# Mutating an antibody Fv against a bacterial two-component system response regulator

Target, whose residues carry no prefix: MSAKEKTILIVDDELEVSELFSEMLTLVGFQVRSSHHYQHAIESINTSPPDGIVLDVMMPETSGLEVLNFVRKHPIYRDIPVVIVSSKGFPVDIDNGVKAGANIYLTKPVSFPDLTRAVQNALQASR

Starting Fv, with heavy (H:) and light (L:) chains each numbered sequentially: VH: DVKLVESGGGLVKLGGSLKLSCAASGFTFSKHYMSWVRQTPEKRLELVAVIANVGGAAYYPDTVKGRFTISRDNAQNTLYLQMSSLKSEDTALYYCARKGLVGISGLDYWGQGTTLTVSS VL: DVVMTQTPLSLPVSLGDQASISCRSSQSLQQGENPPRLHWYLQKPGQSPKLLIYKVSNRASGVPDRFSGSGSGTDFTLKISRVEAEDLGVYFCSQGTFLPYTFGGGTKLEIK

Here is the predicted structure of the unmutated complex.
């Protein structure tokens, strides 16, 4: 019922992917906002902290893990759930994401049930 | 050529039930979200329901939630709307509409519509 | 629900005139850096609605370049640079950023 009041920030530099994830999450009741660059994502979080983050770590010119590091080191935001979505699916990549503090790691391509379930689970669970 | 053909409309008494169908052809049905949109006698357009391409997830506005059920059969390229507990304000022309893929995202093809009239 | 308000309700024109239709939403349709899901539909007499412009400014397939859309936030505009007879009908704006999708009340483009 009140799940529609929760806001998810998508951080992904690919517009088509960002719009696809937005459509998936909107259908199940989330409010959605997107940033295409990690610095813009940090500005967005500071302006209005989301209830959860879907983060692509494969952004050009930077590591998406910098957004995760910012969140986890911040005294106010450190417990915001983070779901990583990445083309990198080797065990070492998954381990690095989890060690950096991601709640869930998904490998692209991501299905509707997998993304929506991951976000819902991350929001329900403690970090 | 994309084609959407609605059927099943008619005259129904208050509190009655009716099931609408929409036959789709000319595109890969299972790749698209589908919706029902109605046009009231006052010509206003209102979303009735949206269903995801697979998996059965659906959205209903509060005006129809609990009374209407959207469903699809991807093997038969058919969209359905099961309506029950019909009210006078449900009288409208009901369109089947295809949601464009992510690059478009609007309702890019609509059928001709089928009319539901709810009488007292 | 997001309320979509169109003005004018009726827009009488002569063929060849420029026409402009306004659409205002009750809240911002911006979702960060993604384009707003603000669409325009044309319903010609006796026909179903047809997608004309999607995501503010993109013309749907087969739509002539005399149609253009613009806007951001809460304020959006559809322009027709030179009205032709086939452009007559009712124009609806719609938002798909939030569920439920909502539609404006329509603007009837008609000959003076």

All structures and outcomes here are predicted by computation, and none has been measured in the lab.

## CDR-H1, CDR-L1 and CDR-L3

Q: What happens when H:Y33R in CDR-H1 is paired with L:T97S in CDR-L3?

A: The pair is predicted to be very harmful. In the parent, here the starting design, H:Y33 rests against L27 and F112, while L:T97 only grazes T26. The mutant cannot be placed reliably on the target. A charged arginine may suit that hydrophobic patch poorly, but the trial does not separate the two mutations.

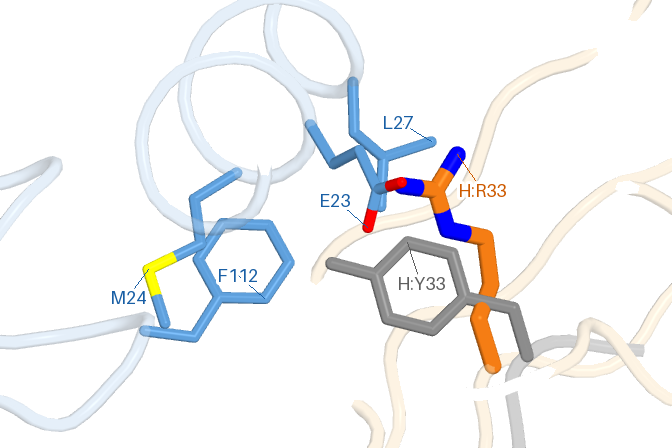
H:Y33R near E23, L27 and F112, with the old side chain gray, the new one orange and target residues blue. The close-ups each come from a single predicted structure, whose polar contacts are dashed; some don't hold up in repeat predictions, and the text doesn't count them.

Q: How does L:G32N in CDR-L1 fare?

A: The modelled interface deteriorates. The glycine hardly meets R33 and S34, whereas asparagine packs against R33. The loop gains backbone hydrogen bonds to S34, but L:Q31 loses its bond to the V32 backbone and L:N34 leaves L15. Glycine may permit a loop shape that asparagine disturbs.

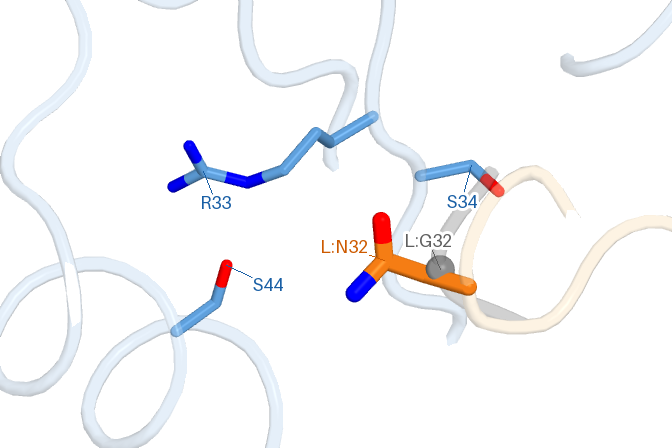
L:G32N with target residues R33 and S34.

Q: What does L:N34G do in the same loop?

A: It is predicted to be very harmful. The asparagine lies against L15 and hydrogen-bonds to S18, S34 and H36, bridging a helix and the neighbouring strand and loop. Glycine has no side chain to do this and only brushes L15 and H36. L:P35 also slips off L15, and a new bond from L:E33 to H36 evidently cannot compensate.

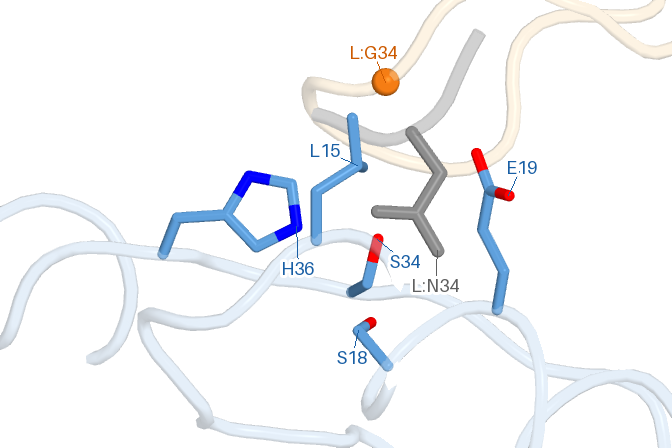
L:N34G with L15, S18, S34 and H36.

Q: What is the effect of H:Y33Q?

A: The mutation is predicted to be harmless, and the parent stays. Glutamine gives up the ring's packing on L27 and F112 and makes only glancing contact with E23 and L27. That packing appears dispensable.

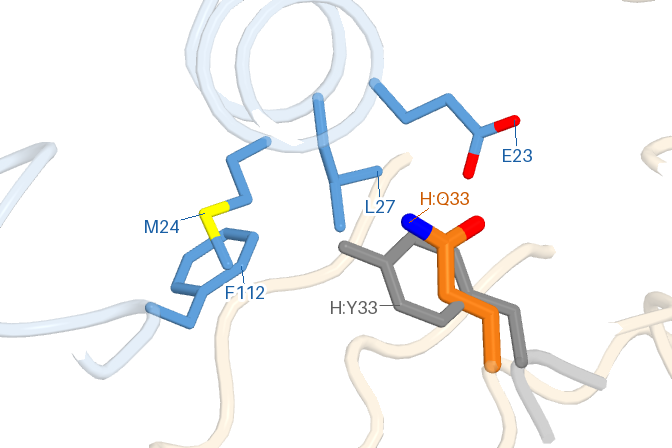
H:Y33Q with E23, L27 and F112.

Q: What about L:N34H together with L:L99T in CDR-L3?

A: The modelled interface deteriorates sharply. Histidine packs on L15, S18 and E19 and bonds to S18 and the E19 backbone, but misses asparagine's bonds to S34 and H36. Residue L:99 trades packing on T26 and L27 for E5, G29, F30 and Q31, with hydrogen bonds to Q31 and the T26 backbone. The Fv shifts on the target, breaking the backbone pairing of L:E33 with S34. Either mutation could be responsible.

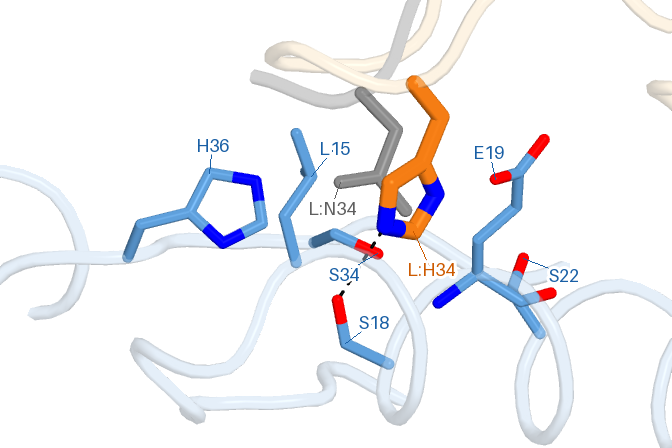
L:N34H with L15, S18, E19, S34 and H36.

Q: What does H:Y33F change?

A: The modelled interface holds steady, and the parent is kept. Phenylalanine preserves the packing on L27 and F112 and adds E23. Taken with the glutamine result, this suggests that neither the hydroxyl nor the ring of tyrosine is essential.

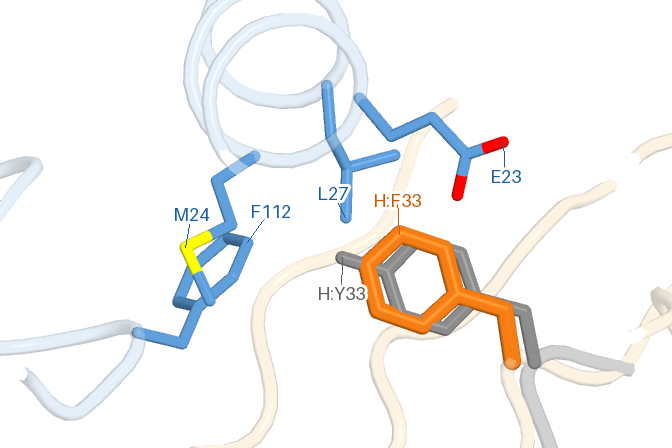
H:Y33F with E23, L27 and F112.

Q: How do L:G32L and L:N34G fare together?

A: They are predicted to be very harmful. No dependable binding geometry emerges, so new contacts cannot be read. L:N34G, which removes the side chain bonding to S18, S34 and H36, was already very harmful alone, leaving the role of leucine near R33 unclear.

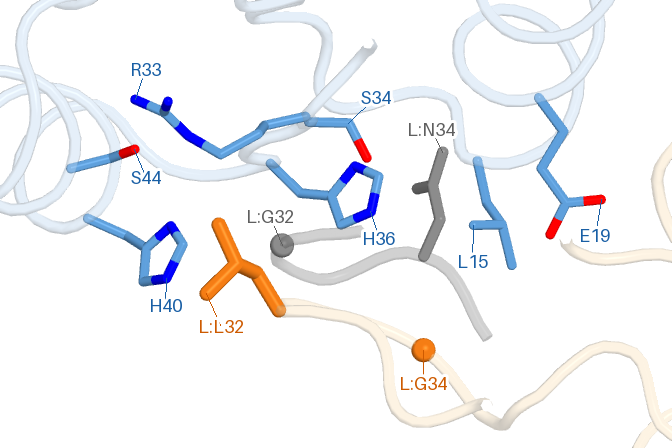
L:G32L and L:N34G with L15, R33, S34 and H36.

Q: What comes of L:N34D?

A: The modelled interface deteriorates, though less than with glycine. Aspartate has nearly the shape of asparagine and keeps the bonds to S18, S34 and H36. However, both it and L:P35 lose their packing on L15, while the H:G103 backbone gains a bond to E19. Negative charge may be unwelcome beside this acidic helix.

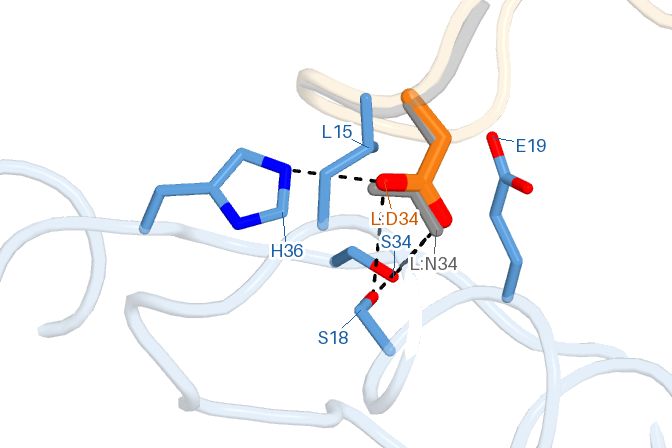
L:N34D with L15, S18, E19, S34 and H36.

Q: What does L:T97N do in CDR-L3?

A: It is predicted to be helpful, and the mutant becomes the parent. Threonine and asparagine both just skim T26, so direct contact does not explain the gain. In CDR-L1, the backbones of L:Q31, L:E33 and L:N34 pick up hydrogen bonds to S34. The effect may be indirect, although similar bonds did not rescue L:G32N.

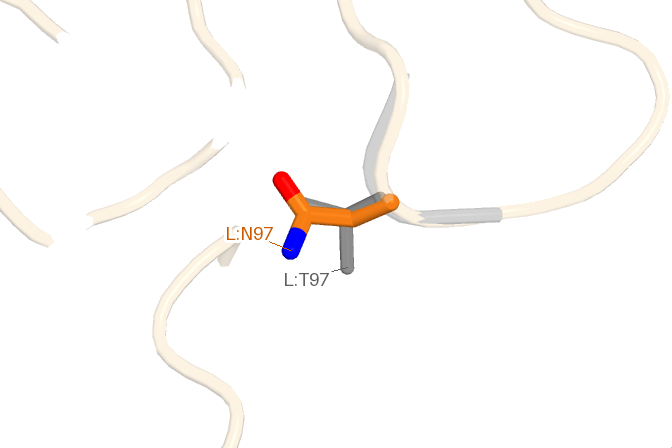
L:T97N, with no target residue near enough to be drawn.

## Along the target's acidic helix

Q: What is the effect of L:K55R in CDR-L2?

A: The mutation is predicted to be harmful. Lysine packs on E19 and forms a salt bridge with it, whereas arginine, despite the same charge, scarcely reaches L15 or E19. L:R37 forms a salt bridge to E19 instead, and L:N34 hydrogen-bonds to it. The broader tip of arginine probably fits this spot less well.

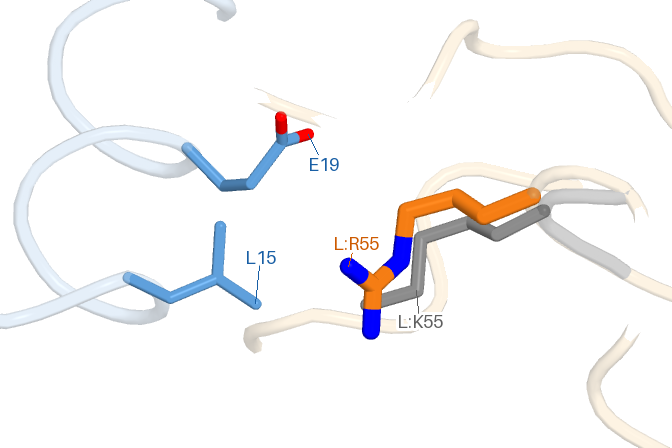
L:K55R with L15 and E19.

Q: What happens with H:G103T in CDR-H3 plus L:N97D?

A: The pair is predicted to be harmless and is not carried forward. Where glycine grazed E19, threonine packs on E16, and H:V102 gains packing on E19. Aspartate stays as marginal at T26 as asparagine was. Meanwhile H:V50 leaves L27, L:K55 loses packing on E19, and L:Q31 loses its bond to V32. Gains and losses may cancel.

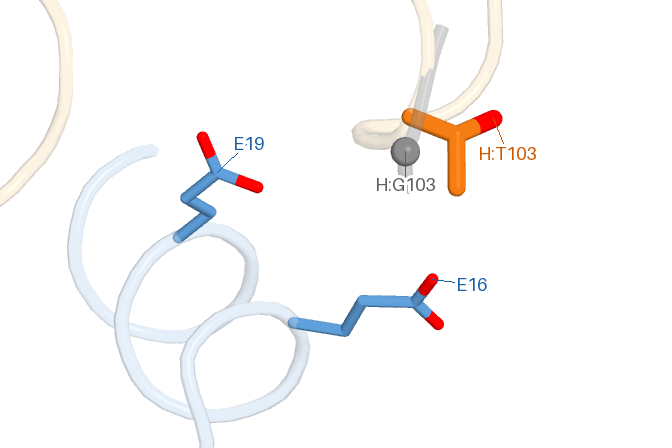
H:G103T with E16 and E19.

Q: How does H:K99N in CDR-H3 fare?

A: The modelled interface is about as good as before, so the parent remains. Lysine's packing and salt bridge with E23 vanish, and asparagine finds no lasting partner. H:I104 steps in, packing on L20 and E23 and bonding to E23 through its backbone, which may offset the loss. H:V102 also leaves E16, and L:N34 and L:P35 leave L15.

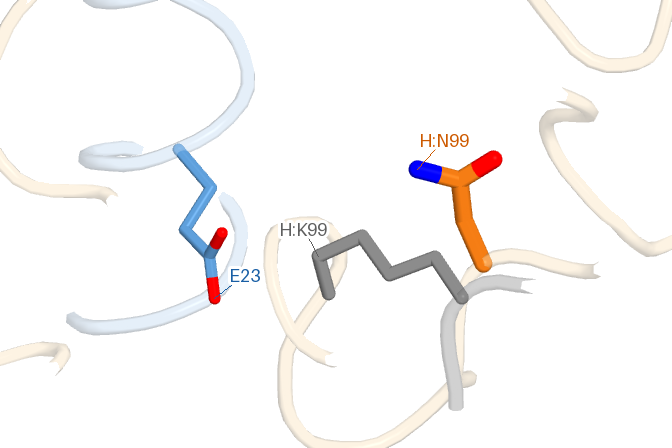
H:K99N with E23.

Q: What does L:P35D do in CDR-L1?

A: The modelled interface deteriorates sharply. Proline sits against L15, while aspartate makes no stable contact. L:Q31 and L:E33 lose backbone bonds to S34 and L:N34 leaves L15, although L:R37 gains a hold on S22. Since L15 packing was lost harmlessly in the previous trial, likelier causes are a loop no longer stiffened by proline or a negative charge near E19.

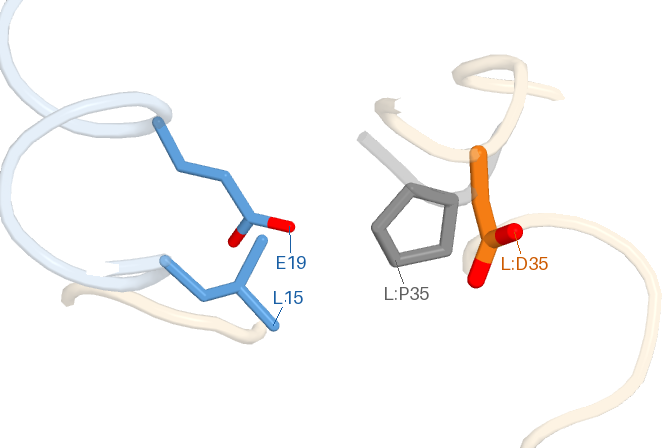
L:P35D with L15 and E19.

## CDR-H2 and the light-chain loops

Q: What comes of H:G55E with H:A58G in CDR-H2?

A: The modelled interface improves, and both mutations enter the parent. Neither position touches the target consistently before or after, so contacts offer no explanation. Moving a glycine can alter a loop's preferred shape, but that is conjecture, and neither mutation can be credited alone.

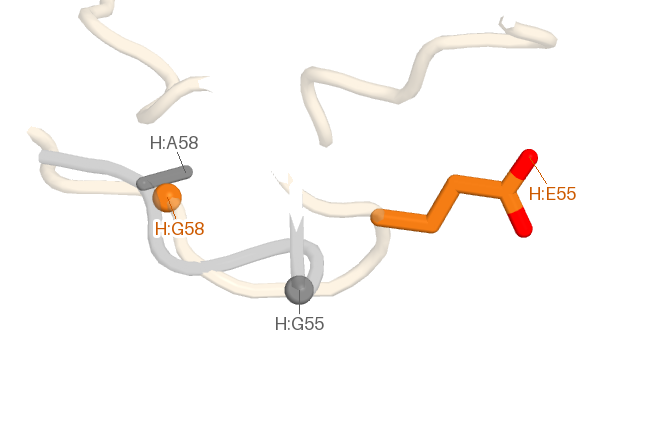
H:G55E and H:A58G, with no target residue near enough to be drawn.

Q: What about L:K55T combined with L:F98M in CDR-L3?

A: This combination is predicted to be harmful. The short, neutral threonine loses the E19 salt bridge, and methionine abandons phenylalanine's packing on Q31, only brushing T26. L:Q31 and L:R37 gain bonds to S22, but CDR-L1 loses bonds to V32 and S34. Either lost side chain could account for the result.

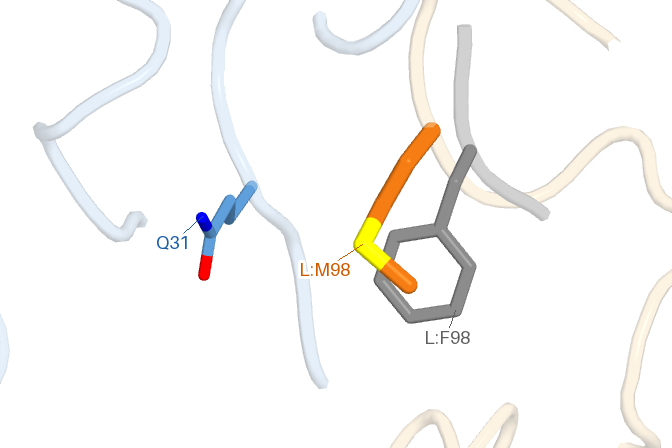
L:F98M with target residue Q31.

Q: What does L:N34H do on its own?

A: It is predicted to be very harmful. In this parent, asparagine packs on L15 and E19 and bonds to S18, S22, S34 and H36. Histidine keeps the bonds to S18 and S34 and packs on S18, E19 and S34, but loses L15, S22 and H36. Its ring is probably too bulky to reproduce the amide's geometry.

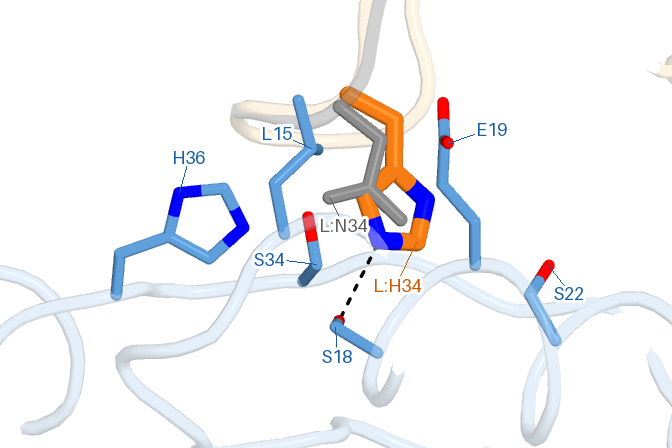
L:N34H with L15, S18, S22, S34 and H36.

Q: What is the effect of L:L99Q in CDR-L3?

A: The modelled interface improves, and the mutation is kept. Leucine packs on T26 and L27, while glutamine packs on L27 and G29 and hydrogen-bonds to the L27 backbone. Helix ends expose backbone carbonyls, which plausibly suits a long amide side chain. L:R37 gains bonds to S22 and T26, and L:Y101 settles against T26. In exchange, H:A57 leaves F112, and L:N34 loses L15 and S22.

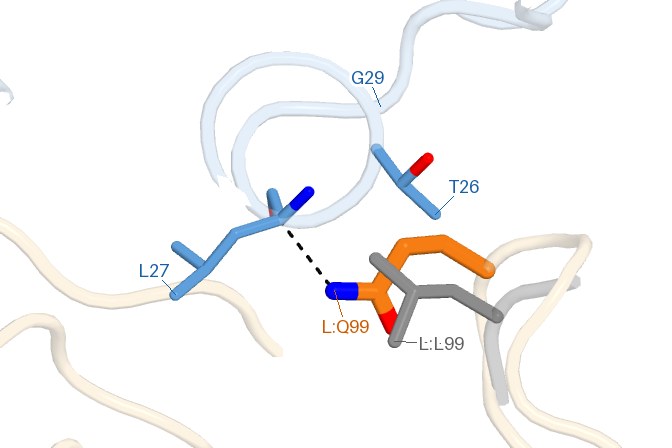
L:L99Q with T26, L27 and G29.

## The whole interface

The best design carries H:G55E, H:A58G, L:T97N and L:L99Q. Its interface is modelled with confidence and is predicted to be far better than the starting one.

Final Fv: VH: DVKLVESGGGLVKLGGSLKLSCAASGFTFSKHYMSWVRQTPEKRLELVAVIANVEGAGYYPDTVKGRFTISRDNAQNTLYLQMSSLKSEDTALYYCARKGLVGISGLDYWGQGTTLTVSS VL: DVVMTQTPLSLPVSLGDQASISCRSSQSLQQGENPPRLHWYLQKPGQSPKLLIYKVSNRASGVPDRFSGSGSGTDFTLKISRVEAEDLGVYFCSQGNFQPYTFGGGTKLEIK

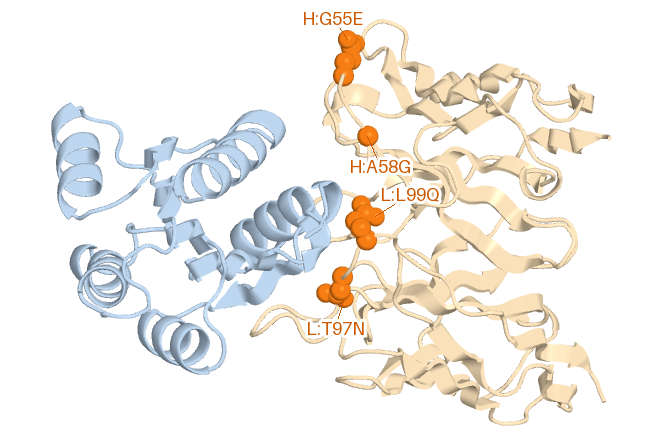
The final complex, with the target pale blue, the binder pale orange and the side chains that differ from the start as orange spheres.

Against this target, the predictions favor an intact CDR-L1. L:Q31 and L:E33 pair with the S34 backbone, and L:E33 also reaches H36 and H40. Position L:34 needs a compact, neutral amide to bond with S18, S34 and H36. Glycine at L:32 and proline at L:35 are preferred, probably for loop shape.

Along the helix, the predictions favor lysine at L:55 facing E19, with L:R37 bonding to S22 and T26. The salt bridge from H:K99 to E23 appears replaceable. CDR-L3 does best with asparagine at L:97 and glutamine at L:99 reaching the L27 backbone, while L:F98 covers Q31. The heavy chain covers L27, F112 and P113, where H:33 accepts tyrosine, phenylalanine or glutamine, and the H:E55 and H:G58 pair helps without steady contact.

The choices the predictions disfavor are glycine or histidine at L:34, aspartate at L:34 or L:35, asparagine at L:32 and arginine at L:55. Arginine at H:33 is also suspect, though it was tried only alongside another mutation.